The target was a DUF2795 domain-containing protein from Bacteria candidate phyla.

Target sequence: MQNKEGTLDHLKEHQSFPATKAELVAECDNLSDFSEEDKKEFAESLPDKTYNSADEVAEALGLQS

Starting binder: MSEERRERIRRFRRAMRAVAREIKRRGASSLEEAGLYFRPEGDIYIGEVYRRGEPIVSVELSESEAAAYAILFLIRVAEAQ

Modelled complex:
Amino acid sequence: MQNKEGTLDHLKEHQSFPATKAELVAECDNLSDFSEEDKKEFAESLPDKTYNSADEVAEALGLQS
Amino acid sequence: MSEERRERIRRFRRAMRAVAREIKRRGASSLEEAGLYFRPEGDIYIGEVYRRGEPIVSVELSESEAAAYAILFLIRVAEAQ
């Protein structure tokens, strides 16, 4: 059995929810290569709301039906 | 961070962007098959970017880094129009 998780399953299991946009951005801000350009793209792409699940994040990004 | 890790992270991020474009272009119906996967390894995760069923780059990530890269990947797929 493969002991690996896809992106959505990983986020669902390991990101704390509920989470605000600011909290999700701050999580990414810890990456060594997270630039001001990345922050701008996040701000423009991720709606400013509180997310209750990884599925809500994907839905807000237009990745689920 | 070591120069080797810094280079691996750059390759990892480039691979993520390339795979995200491929997923968006092909209209993948499942993000669980999106080509970015996480494998637990003790107290850390191994982030692996897959292309055509083969891992093309992997990097050791802390728990918080793995969560951050999961978020980043979703955004990259959404932006790959």

All structures and binding outcomes described here were predicted by computation, and none was measured.

The first candidate made the binder edits S64R and A68L in helix 2, where S64 had grazed target E27 and A68 had rested against E27, C28 and L31. It ranked worse, and the starting design remained the running best. R64 formed a salt bridge with target E27, but L68 lacked the C28 contact and the binder shifted. The likely cost was the loss of backbone hydrogen bonds from binder strand 1 to target E5 and T7.

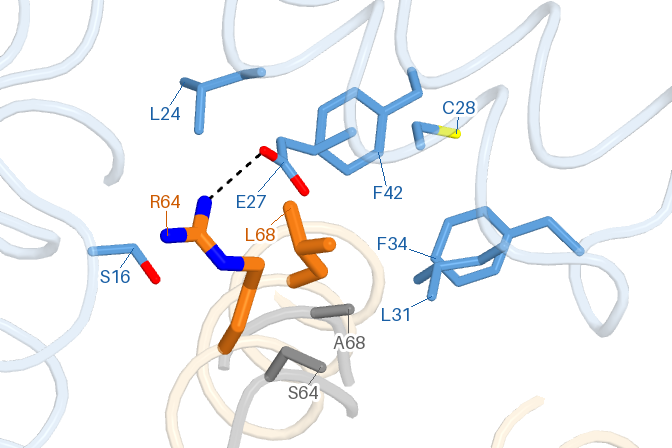
S64R and A68L near target E27, C28 and L31, with old side chains gray, new ones orange and target residues blue. Only one of the repeated predictions is pictured each time, with dashes for its possible hydrogen bonds; a bond that most other predictions lack is treated as absent in the text.

The next candidate paired F38L in strand 1 with Y50Q in strand 2. F38 had bonded backbone to backbone with target E5 and touched H10, while Y50 had hydrogen-bonded to target K4. Predicted affinity fell sharply. No reliable complex emerged, possibly because the aromatic rings had supported the strand pairing.

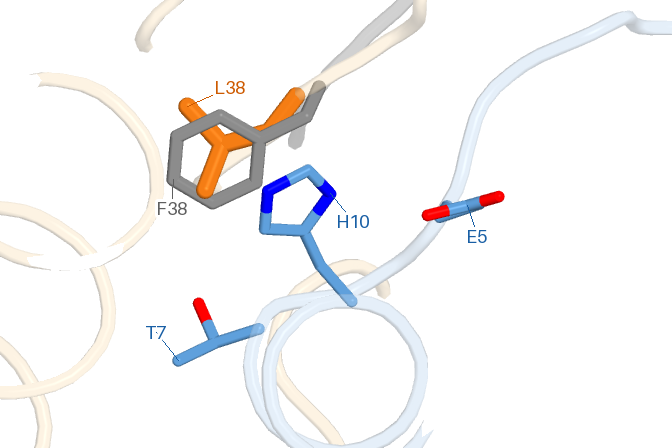
F38L, overlaid on the earlier pose, with target E5, T7 and H10.

F38Y added a hydroxyl to that same ring, and I75F enlarged a helix 2 residue lying against target F42 and L61. The pair ranked far lower. The binder could not be placed with confidence, and crowding at either site may have been responsible.

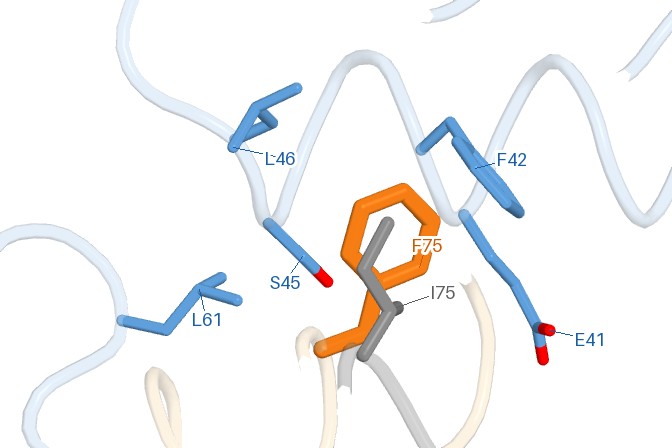
I75F, overlaid on the earlier pose, near target F42 and L61.

L31Y, S64I, E65K and E79R came together. Binder L31, in a loop, had made no lasting contact, S64 had grazed target E27, E65 had touched target L31, and E79 had hydrogen-bonded to target S45 beside the like-charged E41. Computed binding went down steeply. With no dependable pose, the cause remained unclear.

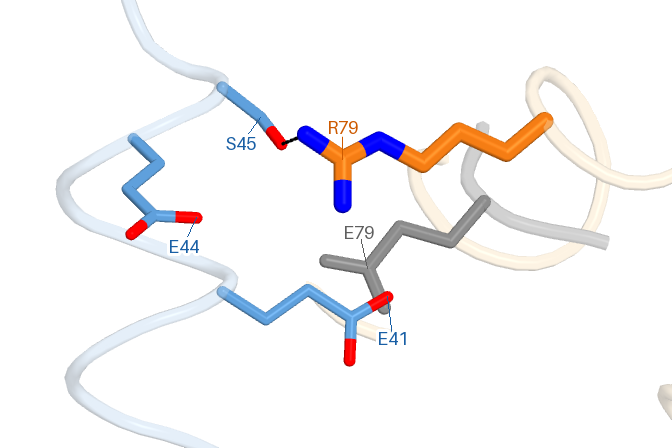
E79R beside target E41, E44 and S45.

E63V and L72F altered helix 2 residues that had only brushed the target, the former at H14 and the latter at C28, L31 and F42. The combination was predicted to be very harmful. Its pose was uncertain, though losing a polar group or adding a rigid ring could have spoiled the fit.

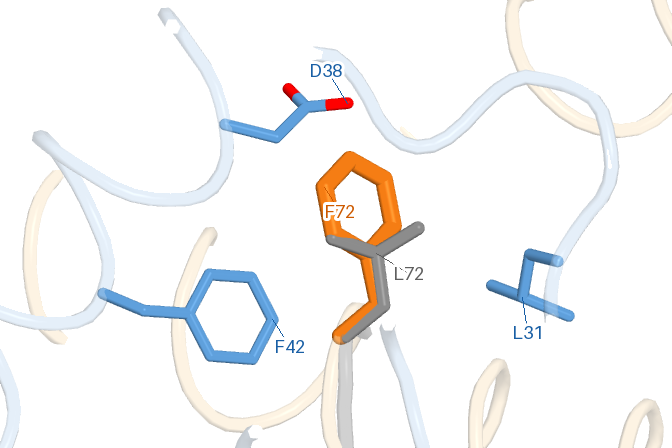
L72F, overlaid on the earlier pose, with target L31, D38 and F42.

Another candidate combined Y45F, A67N and A78K. Y45, in strand 2, had touched target H10 and hydrogen-bonded to H14. In helix 2, A67 had skimmed target H10, L11, Q15 and E27, and A78 had met target L61 and L63. Predicted affinity rose, making this the running best. F45 lay against both target histidines, N67 hydrogen-bonded to H10 and the H14 backbone, and K78 kept only L61. Binder S64 also gained a hydrogen bond to target E27, while Y50 lost its bond to K4. The new amide plausibly helped by satisfying polar groups that alanine could not, although its effect was not isolated.

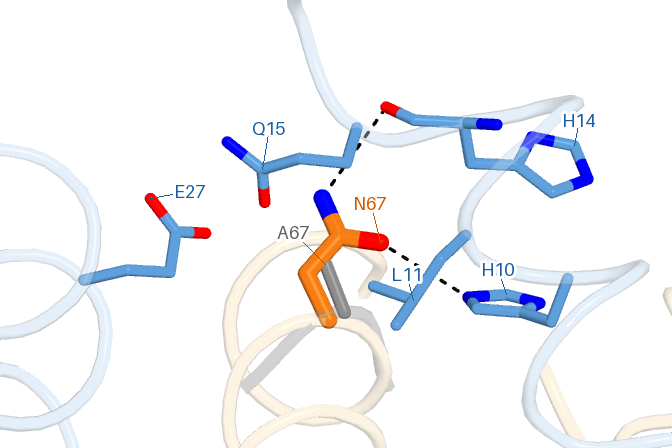
A67N among target H10, H14, Q15 and E27.

S64R, L72K, K78A and E79K followed. In the running best, S64 had hydrogen-bonded to target E27 and N30, L72 had touched target F34, K78 target L61, and E79 target E41 and S45. This candidate ranked higher and was carried forward. K72 formed salt bridges with target D38 and E41 while lying against F42, R64 paired with target E27, and A78 regained target L63. K79 made little contact. Together, the edits probably suited this acidic surface by adding positive charge and removing a repelling glutamate.

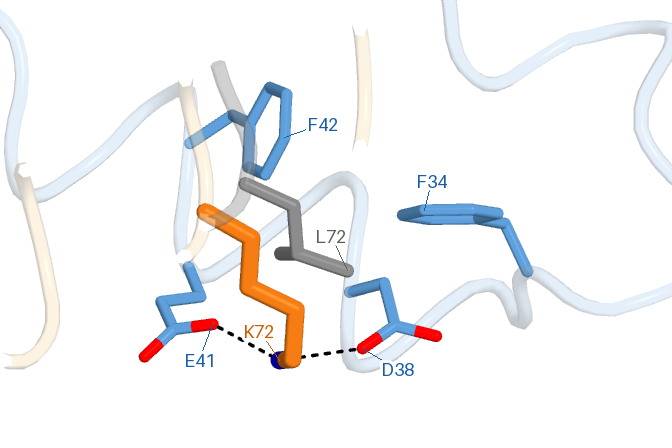
L72K with target F34, D38, E41 and F42.

The next edits were F38V, E48S, I75A and A78D. F38 had engaged target E5 and H10, and E48, in strand 2, had grazed target K4. I75 and A78 had together covered a target patch including F42, L61 and L63. The candidate ranked far worse. No credible pose remained, perhaps because smaller side chains gave up packing and aspartate put a charge beside leucines.

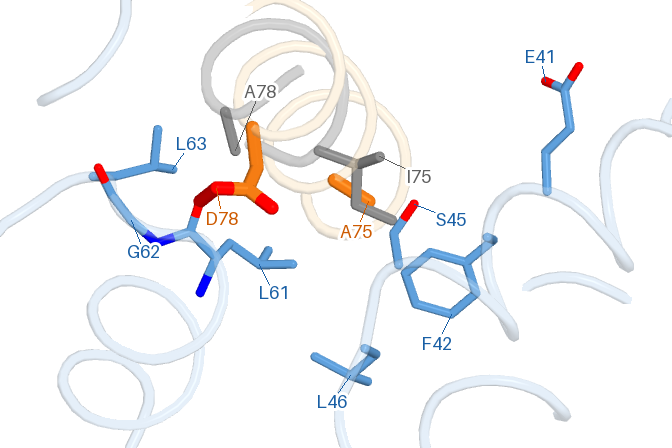
I75A and A78D near target F42, L61 and L63.

R13K in helix 1 accompanied E65W and Y69W in helix 2. R13 had bonded to the target D33 backbone and formed a salt bridge with D38, while E65 and Y69 had touched target L31 and F34, respectively. Predicted affinity fell a long way. The geometry was unresolved, but lysine may have failed to reproduce arginine's hydrogen bonding, or the tryptophans may have been too large.

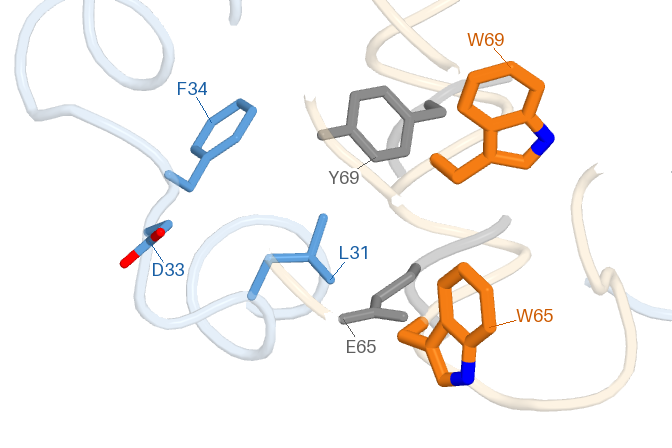
E65W and Y69W beside target L31, D33 and F34.

M1K, R39V, N67Y and V77I were spread along the binder. M1 had touched target D33, R39 target K4 and V77 target L63, while N67 had bonded to target H10 and H14. Computed binding went down markedly. No trustworthy placement was found, and replacing the compact amide at 67 with a ring was one plausible cause.

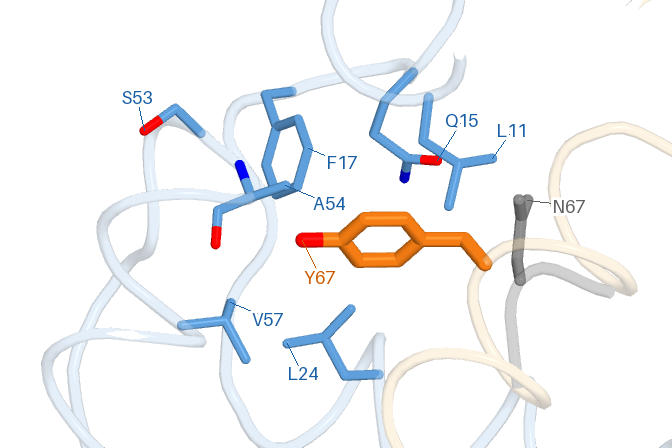
N67Y with target L11, Q15, F17 and L24.

Y50L, A68I and I71E were then tried. Y50 had rested on target K4, A68 on target F34, and I71 among target L11, L24 and F42. The set was predicted to be strongly harmful. There was no reliable pose to inspect, but burying glutamate in that hydrophobic pocket was probably costly.

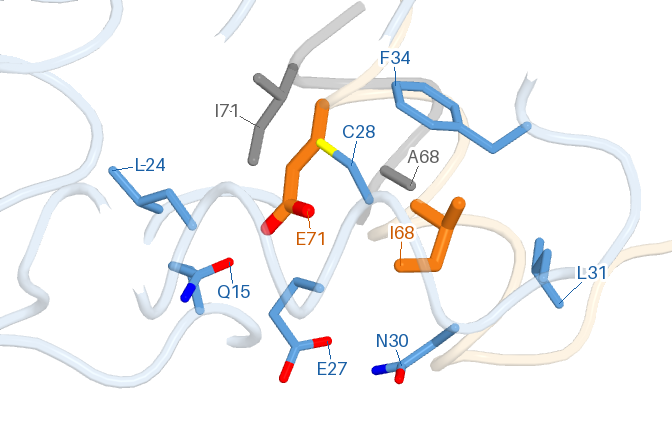
I71E and A68I near target L24, E27, C28 and F34.

N67Q lengthened the side chain bonded to target H10 and H14, and A78N placed an amide where alanine had met target L61 and L63. This candidate ranked much lower. Its binding mode was uncertain. The longer side chain may have misaligned the hydrogen bonds, or asparagine may have suited the leucines poorly.

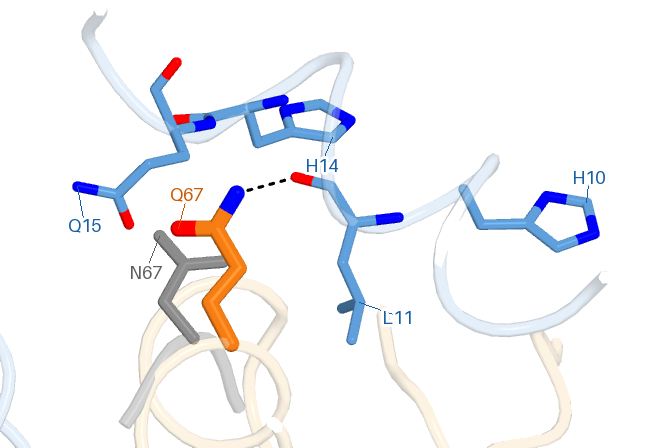
N67Q among target H10, L11, H14 and Q15.

A28I and A68L enlarged binder alanines. A28, in a loop, had made no persistent contact, and A68 had touched target F34. Computed binding went up, and both edits entered the running best. I28 still lacked steady contact, whereas L68 reached target E27, C28, L31 and F34, and binder I75 gained target L46. Fuller hydrophobic packing was the likely benefit, though a contribution from I28 was not excluded. R64 and L68 had ranked worse together in the starting design, so their value apparently depended on the surrounding residues.

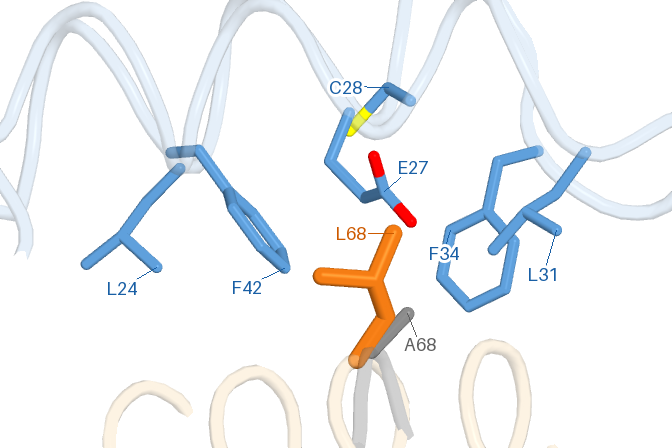
A68L with target E27, C28, L31 and F34.

F45Y restored a hydroxyl beside target H10 and H14, while K72F replaced the lysine paired with target D38 and E41. Predicted affinity fell substantially. Y45 kept only target H10, and F72 lay against the acids without balancing their charge. The lost salt bridges were a likely cause, although the edits were not separated.

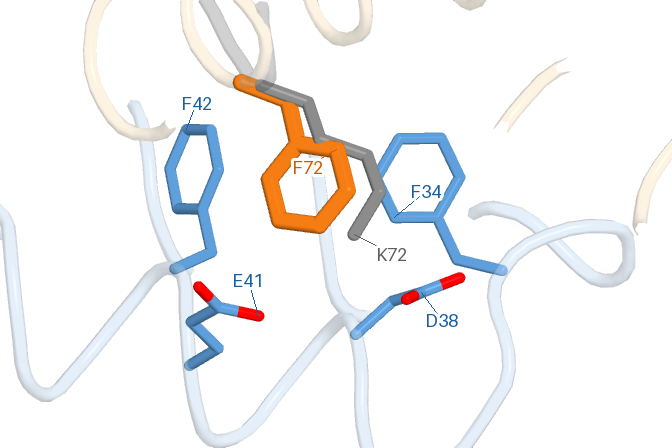
K72F beside target D38, E41 and F42.

E63Y and I71F introduced rings where E63 had hydrogen-bonded to target H14 and I71 had nestled among target L11, L24 and F42. The result ranked far worse. Y63 touched H14 without the bond, F71 traded target L11 for A54 and V57, and binder L36 lost a backbone hydrogen bond to target T7. Extra bulk in the pocket may have disturbed the strand pairing.

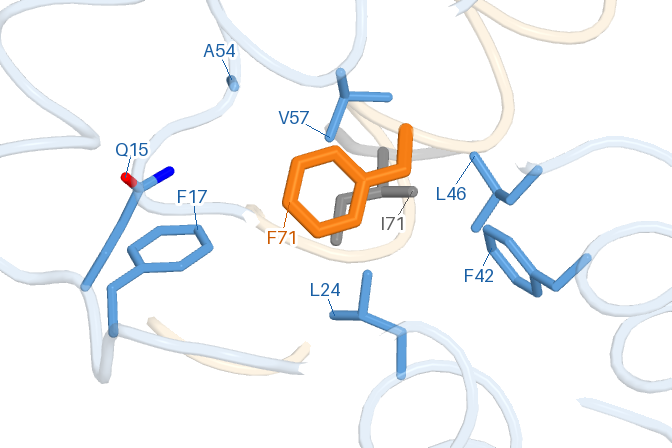
I71F among target L24, F42, A54 and V57.

L36S, N67L and Y69R changed the strand 1 residue paired with target T7, the amide bonded to target H10 and H14, and the ring resting on target F34. These edits were predicted to be severely harmful. No clear pose emerged, but leucine could not have kept the amide's hydrogen bonds, which may have contributed.

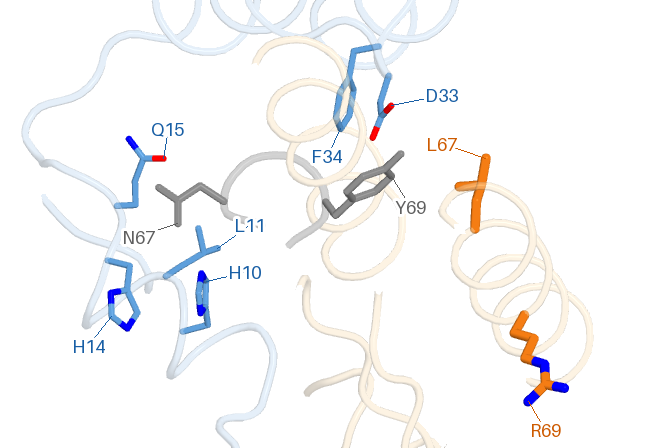
N67L and Y69R, overlaid on the earlier pose, near target H10, H14 and F34.

The best design overall carried A28I, Y45F, S64R, A67N, A68L, L72K and E79K. It ranked far better than the start, with a confidently predicted interface.

Final binder: MSEERRERIRRFRRAMRAVAREIKRRGISSLEEAGLYFRPEGDIFIGEVYRRGEPIVSVELSEREANLYAIKFLIRVAKAQ

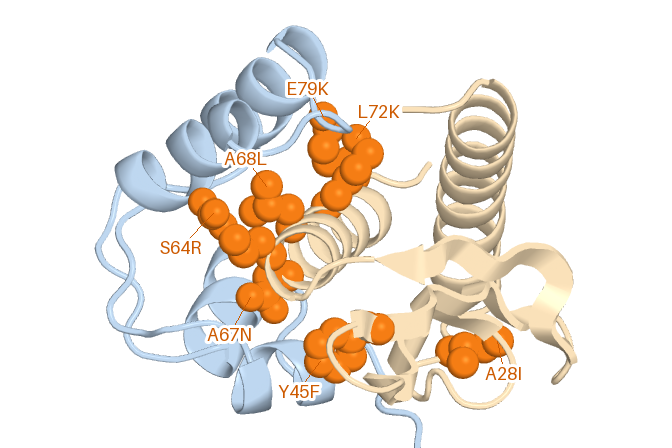
The final complex, with the target pale blue, the binder pale orange and side chains that differ from the start as orange spheres.

The predictions favored a binder whose L36 and F38 paired through their backbones with target T7 and E5, with phenylalanines at 38 and 45 against target H10. Along helix 2, they favored aliphatic side chains sized to their sites: L68 against target C28, L31 and F34, I71 among target L11, L24 and F42, I75 against target F42 and L61, and A78 beside target L61 and L63. Around this core, they preferred a short amide at 67 for target H10 and H14, and positive residues at 13, 64, 72 and 76 facing target E27, D38 and E41.

Because edits always came in groups, the changes to avoid could only be inferred. They included replacing binder F38 or N67, placing phenylalanine at 71, 72 or 75, putting an acid at 71 or 78, and loosening the strand pairing.